User: The target is the Vibrio protein TusB: MLHIVQTAQALSEVSDAYQEGDQVLLVEDSVYVSHAQHPMFTILKPMDVSVLKEDALARGIFNRVSPSLCVVDFAGFVELTATHPTSLTWN

The starting binder is a nanobody, numbered sequentially along its chain: EVQLVESGGGLVQAGGSLRLSCAASGFTSSIEFMYWYRQAPGKEREWVAAIDDGGLTAYADSVKGRFTISRDNSKNTVYLQMNSLKPEDTAVYYCNVLAFPSRRLALHYWGQGTQVTVSS

The predicted pose of the binder on its target:
């Protein structure tokens, strides 16, 4: 399953629902969590997490995205939606 | 009541071209993403190309530069122009849309497929 996460506040629910083989994509304001010094950054560690490049750039934080996270552009986002039979959006 | 109907498949010589079409009907809202997938005999179905409602496109590496996806939003129709076809492009080609049966859940809806056969 693909988890599309729009807010940092949703990440506790996402973590509870996350299963092996799932992927998480941070979009919109949740991209702020991708900074290693963010209070919620450690919640990402057990999950397979990617960050949408366009949203990180739009918020001026792309240079601060932790190198431990994958960065995907629009093409990578499309590939994620294509490879998973279902997706959930969290906000 | 949701239907995806592919057309344009057939037999073509290597190096040739085909244009696939897929008409989507029965959707109550605009379709955000439309896709082409393919499945060769004995292989898993693979993604080929995608287009969003604004015309942004993405392609699998194996088809970049040879295939072009496009859509007509007024007809809810997606197209795949396939050029420089190779025998390894032989597959059943499926139209697919990503739609929302509920506010949070997105599902892929599949067409029946159209056969493309590329002879050497």
């Amino acid at each position: 399953m693909l988890h599309i996460v729009q807010t940092a506040q949703a990440l506790s629910e996402v973590s509870d629902a996350y299963q092996e083989g799932d992927q998480v994509l941070l979009v919109e304001d949740s991209v702020y969590v991708s900074h290693a010094q963010h209070p919620m950054f450690t919640i990402l560690k057990p999950m397979d997490v990617s960050v949408l490049k366009e949203d990180a750039l739009a918020r001026g934080i792309f240079n601060r995205v932790s190198p431990s996270l994958c960065v995907v552009d629009f093409a990578g986002f499309v590939e994620l939606t294509a490879t998973h039979p279902t997706s959930l959006t969290w906000n | 009541e949701v239907q995806l109907v592919e057309s344009g498949g057939g037999l073509v010589q290597a190096g040739g071209s085909l244009r696939l079409s897929c008409a989507a009907s029965g959707f109550t809202s605009s379709i955000e993403f439309m896709y082409w997938y393919r499945q060769a005999p004995g292989k898993e179905r693979e993604w080929v190309a995608a287009i969003d409602d604004g015309g942004l496109t993405a392609y699998a590496d194996s088809v970049k530069g040879r295939f072009t996806i496009s859509r007509d939003n007024s007809k809810n129709t997606v197209y795949l122009q396939m050029n420089s076809l190779k025998p390894e492009d032989t597959a059943v080609y499926y139209c697919n849309v990503l739609a929302f049966p509920s506010r949070r859940l997105a599902l892929h809806y599949w067409g029946q497929g159209t056969q493309v056969t590329v002879s050497s």

Reply: All structures and binding effects discussed here are computed, with outcomes judged from how the predicted interfaces score, and none is measured.

User: What does Leu98→Glu do to the binder?

Reply: Leu98, in CDR3, packs against the target's Thr81. Predicted affinity falls, and the mutant has no reliable pose. Burying a charge in place of a hydrophobic contact is probably costly.

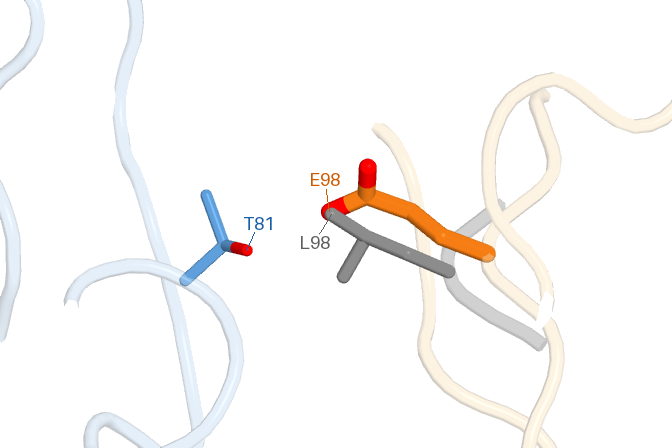
Leu98→Glu overlaid on the parent pose near Thr81, with the old side chain gray, the new one orange and target residues blue. Only one of the repeated predictions is pictured each time, with dashes for its possible hydrogen bonds; the text follows the consensus of the predictions, so the two can differ.

User: And Ala106→Leu?

Reply: This CDR3 alanine forms a backbone-to-backbone hydrogen bond with the target's Ser87. The mutant is predicted to bind better and becomes the parent sequence. Leucine keeps the bond and packs against Ser87 and Thr89, likely covering strand surface that alanine cannot reach.

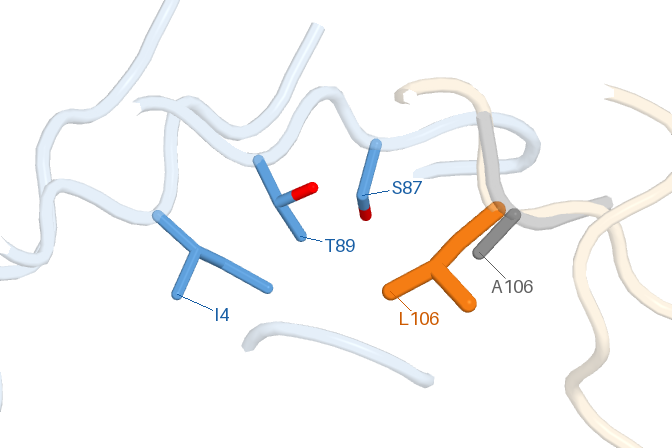
Ala106→Leu with the target's Ile4, Ser87 and Thr89.

User: What about Tyr35→Arg?

Reply: Tyr35, in CDR1, hydrogen-bonds to the target's Thr81. Arginine scores far below the parent sequence, with no dependable pose. A flexible, charged chain probably cannot replace the ring and its well-placed hydroxyl.

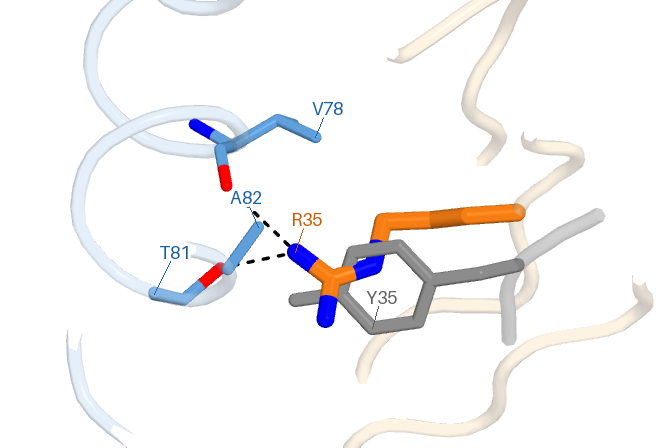
Tyr35→Arg with the target's Val78, Thr81 and Ala82.

User: How does Leu56→Val + Ala58→Thr fare?

Reply: Both CDR2 residues touch the target's Phe74, and Ala58 also meets Ala75 and Val78. Predicted affinity falls. Position 58 loses Ala75, and although both new residues still reach Phe74, the binder's Phe33 and Asp52 no longer do. Either mutation may disturb the fit around that ring.

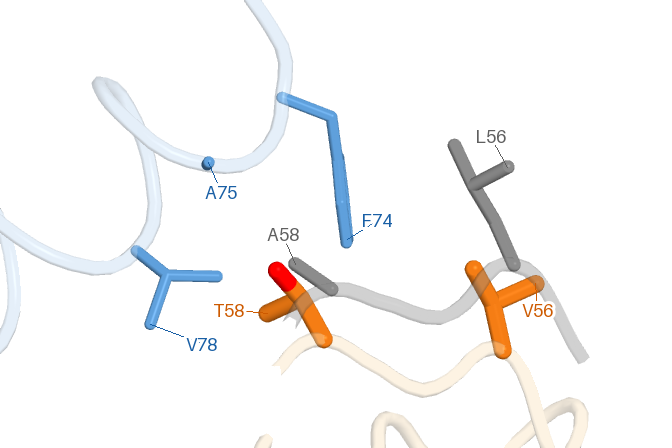
Leu56→Val + Ala58→Thr with the target's Phe74, Ala75 and Val78.

User: What happens with Phe100→Leu + Arg104→Asp?

Reply: In CDR3, Phe100 rests on the target's Thr89, while Arg104 hydrogen-bonds to Thr89 through its backbone and lies against Trp90. The pair is predicted to bind much worse, and its placement is uncertain. Losing the ring or reversing the charge could be responsible.

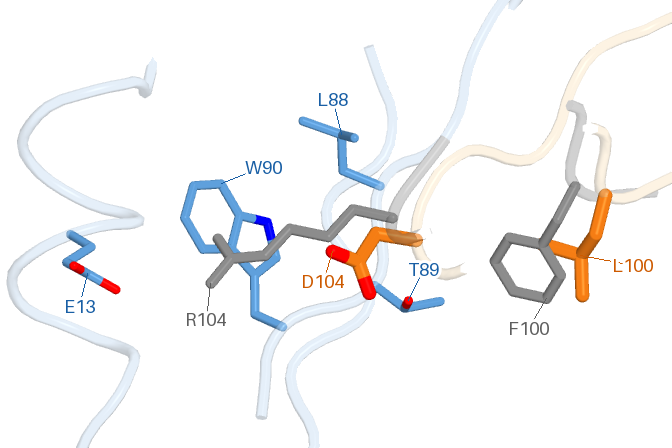
Phe100→Leu + Arg104→Asp with the target's Glu13, Leu88, Thr89 and Trp90.

User: And Leu107→Asp?

Reply: Leu107, in CDR3, only grazes the target's Pro85 and Thr86. The mutant scores below the parent sequence and lacks a reliable pose. Such light contacts do not explain the drop.

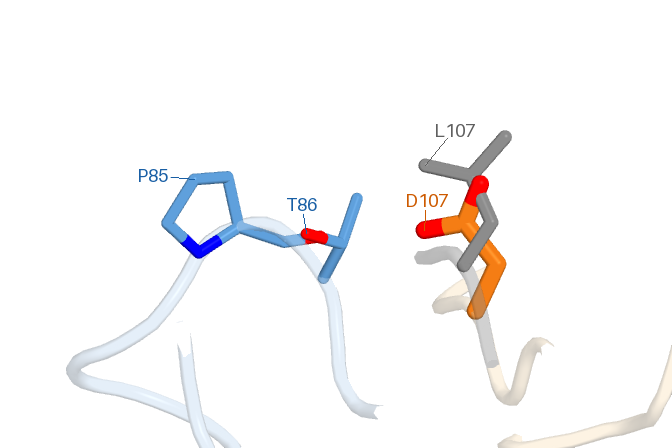
Leu107→Asp with the target's Pro85 and Thr86.

User: What does Ala58→Leu do?

Reply: The alanine sits against Phe74, Ala75 and Val78 on a target helix. Predicted affinity falls sharply, and no convincing complex emerges. There is probably room here for little more than a methyl group.

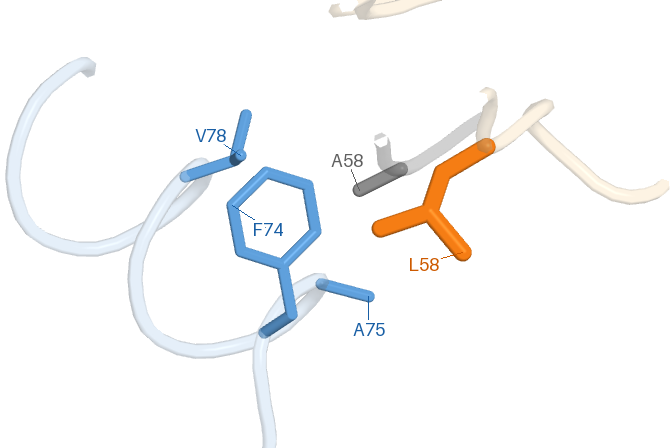
Ala58→Leu with the target's Phe74, Ala75 and Val78.

User: How about Leu56→Trp + Leu106→Tyr + Leu107→Phe?

Reply: Leu56 touches the target's Phe74, Leu106 lies along Ser87 and Thr89, and Leu107 brushes Pro85 and Thr86. This mutant scores far below the parent sequence, with no trustworthy pose. The rings may crowd the interface, but none can be singled out.

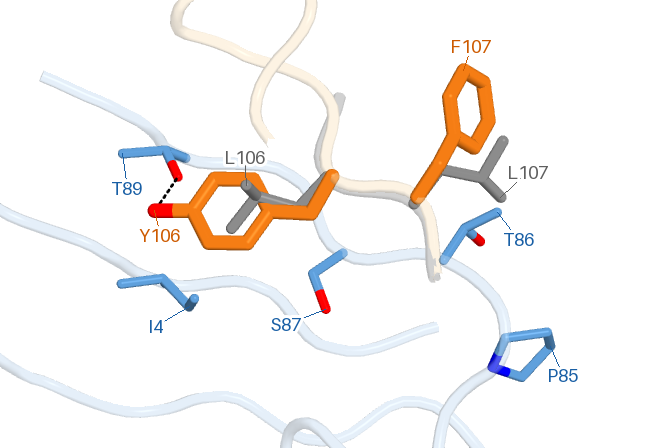
Leu106→Tyr and Leu107→Phe with the target's Ile4, Pro85, Thr86, Ser87 and Thr89.

User: And Arg104→Thr + Leu106→Ile?

Reply: These residues pair backbones with the target's Thr89 and Ser87, and their side chains lie over the same strand. Predicted affinity falls steeply, leaving the pose unresolved. Both replacements branch close to the backbone and may fit that surface poorly.

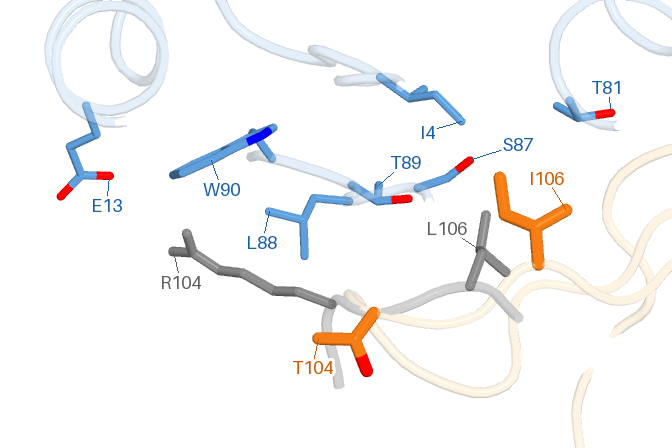
Arg104→Thr + Leu106→Ile with target residues including Glu13, Ser87, Thr89 and Trp90.

User: What about Thr57→Ser + Arg103→Lys?

Reply: Thr57, in CDR2, skims the target's Phe74, and Arg103, in CDR3, skims Thr89. Predicted affinity is essentially unchanged, so the parent sequence stays. Both contacts remain faint, as one might expect of conservative swaps at the rim.

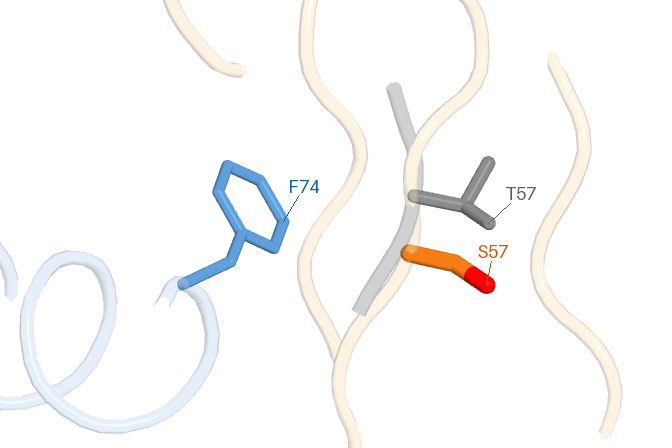
Thr57→Ser with the target's Phe74.

User: How does Leu56→Trp + Arg104→Thr do?

Reply: Leu56 leans on the target's Phe74, and Arg104 engages Thr89 and Trp90. The mutant is predicted to bind far worse and finds no reliable pose. Added bulk or lost arginine packing could explain it, since neither mutation has appeared alone.

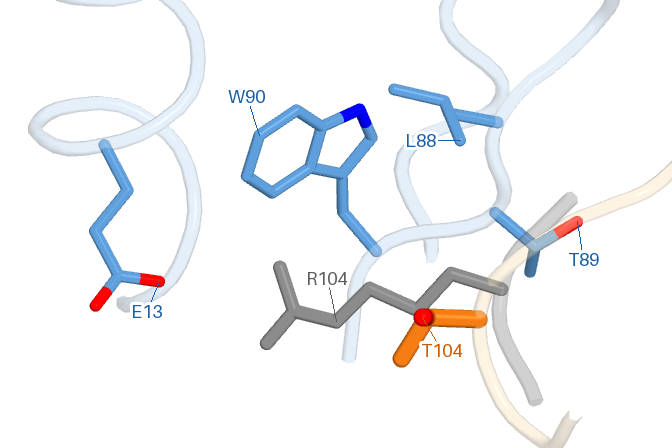
Arg104→Thr with the target's Glu13, Leu88, Thr89 and Trp90.

User: And Glu32→Tyr + Phe100→Tyr?

Reply: Glu32, in CDR1, has no steady target contact, and Phe100 packs against the target's Thr89. Predicted affinity rises greatly, making this the parent sequence. Tyr32 reaches the target's Phe77, Tyr100 adds a hydrogen bond to Thr89, and the binder's framework Trp47 gains one to Glu79. Both aromatic packing and polar contacts may contribute.

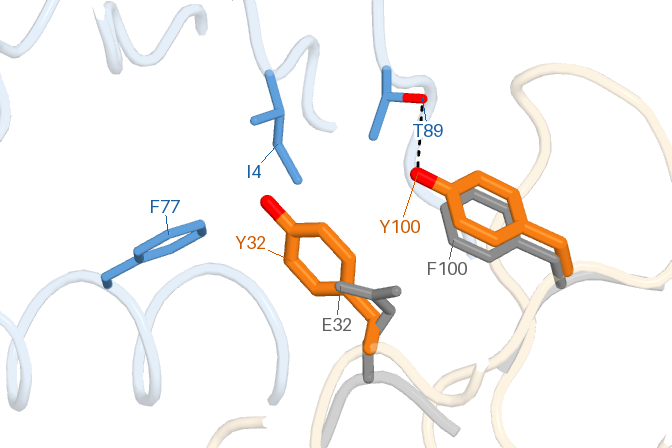
Glu32→Tyr + Phe100→Tyr with the target's Ile4, Phe77 and Thr89.

User: What does Tyr100→His do?

Reply: Tyr100 both packs against and hydrogen-bonds to the target's Thr89. The mutant scores about level with the parent sequence, which is retained. Histidine keeps the packing without the bond, suggesting that the bond is dispensable and that Tyr32 may account for much of the previous gain.

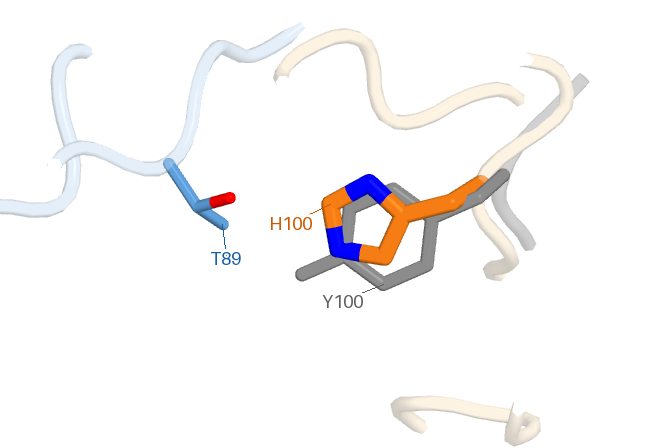
Tyr100→His with the target's Thr89.

User: What about Arg104→Ile + Leu106→Val?

Reply: Arg104 spans the target's Leu88, Thr89 and Trp90, and Leu106 covers Ser87 and Thr89. Predicted affinity falls a long way. Ile104 loses Trp90 and the backbone bonds to Thr89, while Val106 holds only Ser87. The binder's Tyr100 also loses its hydrogen bond, and Leu107 leaves Thr86. These shorter, branched side chains seem to loosen CDR3 from the strand.

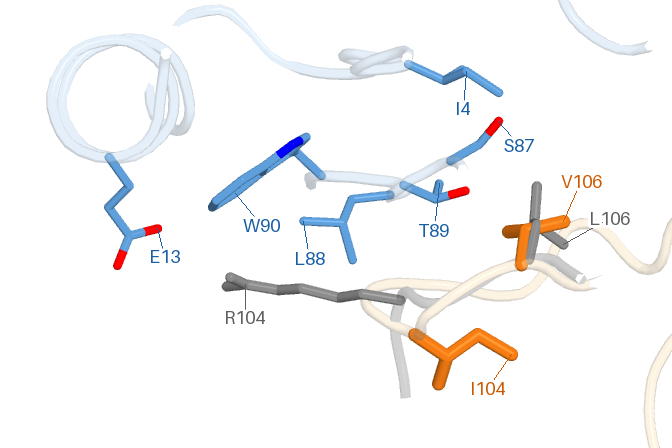
Arg104→Ile + Leu106→Val with target residues including Ser87, Leu88, Thr89 and Trp90.

User: And Tyr35→Val + His108→Ile?

Reply: Both hydrogen-bond to the target's Thr81, with His108 of CDR3 binding its backbone, and Tyr35 also touches Val78. The mutant scores far below the parent sequence. Val35 keeps Val78 and Ile108 grazes Pro85, but neither side chain can hydrogen-bond. New packing elsewhere apparently cannot offset losing those anchors, along with Tyr100's bond and Leu107's contact.

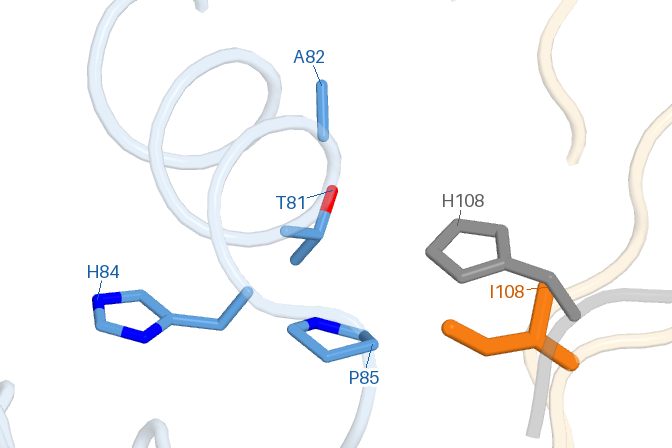
His108→Ile with the target's Thr81, Ala82, His84 and Pro85.

User: How does Leu56→Arg fare?

Reply: Leu56 packs against the target's Phe74. Arginine is predicted to bind better and joins the parent sequence. It keeps that contact and forms a salt bridge with the target's Asp55, though the binder's Arg104 loses a hydrogen bond to Thr89. Its long stem and charged tip likely suit a hydrophobic patch with an acidic edge.

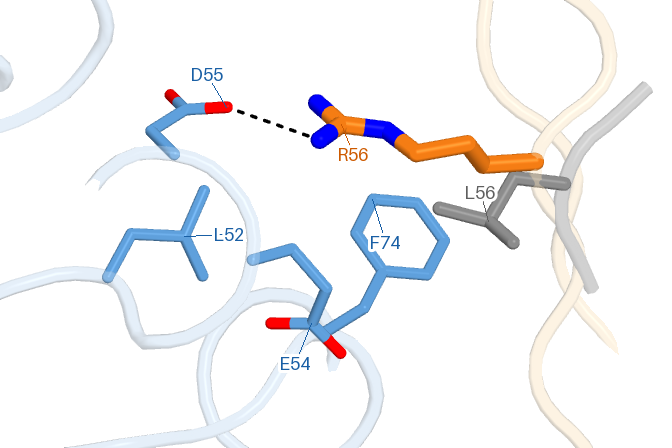
Leu56→Arg with the target's Leu52, Glu54, Asp55 and Phe74.

User: What happens with Ala58→Tyr + Leu98→Asn + Tyr100→Glu?

Reply: Ala58 nestles against the target's Phe74, Ala75 and Val78, Leu98 meets Thr81, and Tyr100 binds Thr89. Predicted affinity falls heavily, with no credible pose. Crowding at 58 and lost packing at 98 would fit the earlier single mutants, but the effects cannot be separated.

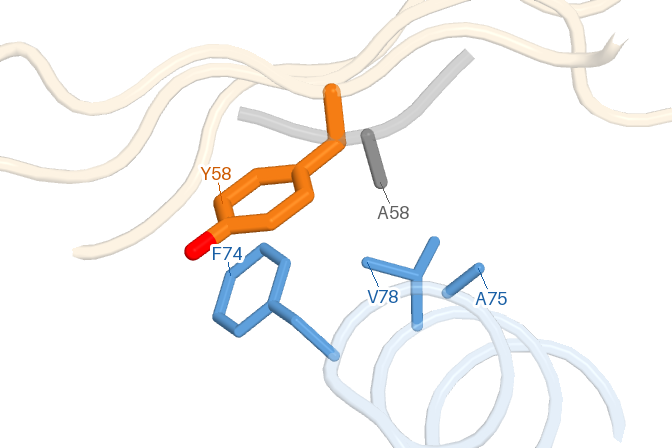
Ala58→Tyr with the target's Phe74, Ala75 and Val78.

User: And Pro101→Val + Arg103→Pro + Leu107→Glu?

Reply: In CDR3, Pro101 and Arg103 make no steady target contact, while Leu107 rests on the target's Thr86. The mutant scores above the parent sequence and replaces it. Val101 stays clear of the target, Pro103 brushes Thr89, and Glu107 keeps Thr86. These contacts do not explain the gain, though moving the proline might favor the bound loop shape.

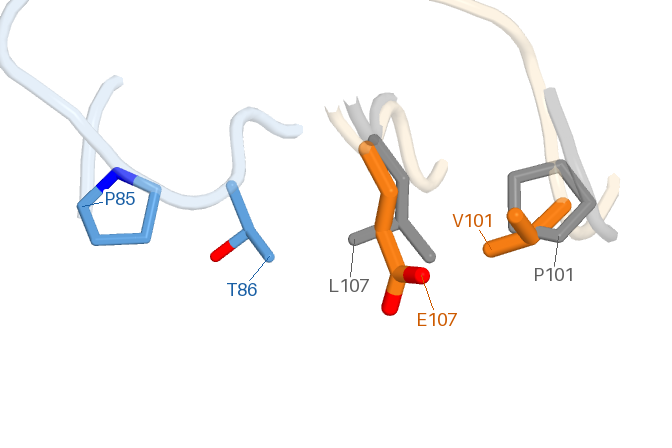
Pro101→Val and Leu107→Glu with the target's Pro85 and Thr86.

User: Which design is best overall?

Reply: That last mutant, which is predicted to bind far better than the starting nanobody. It carries Glu32→Tyr + Leu56→Arg + Phe100→Tyr + Pro101→Val + Arg103→Pro + Ala106→Leu + Leu107→Glu.

Its sequence is: EVQLVESGGGLVQAGGSLRLSCAASGFTSSIYFMYWYRQAPGKEREWVAAIDDGGRTAYADSVKGRFTISRDNSKNTVYLQMNSLKPEDTAVYYCNVLAYVSPRLLEHYWGQGTQVTVSS

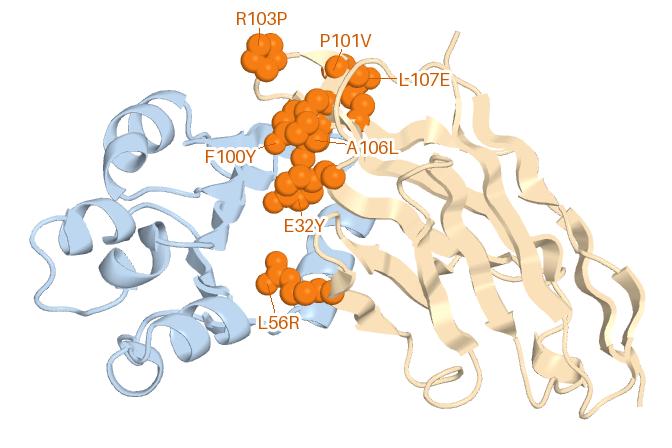
The final complex, with the target pale blue, the binder pale orange and the mutated side chains as orange spheres.

User: What does this target want from a binder?

Reply: The predictions favor gripping two surfaces. Against the target helix from Phe74 to Ala82, they favor aromatic binder residues at 32, 33 and 47, tiny Ala58, hydrophobic Leu98, and hydrogen bonds from Tyr35 and His108 to the target's Thr81. Arg56 links the target's Phe74 to its acidic neighbor Asp55.

Along the target strand from Thr86 to Trp90, they favor backbone pairing by CDR3, with leucine at 106 and a ring at 100. Arg104 packs against the target's Trp90 and, in the final model, forms a salt bridge with Glu13. Every mutant replacing it scores far lower, though always with another mutation present.

Binder positions 57, 101 and 103 appear more tolerant. The predictions argue against bulk at 58, charge at 35 or 98, aspartate at 107 (although glutamate there is accepted in combination), and shortening 104 and 106 together.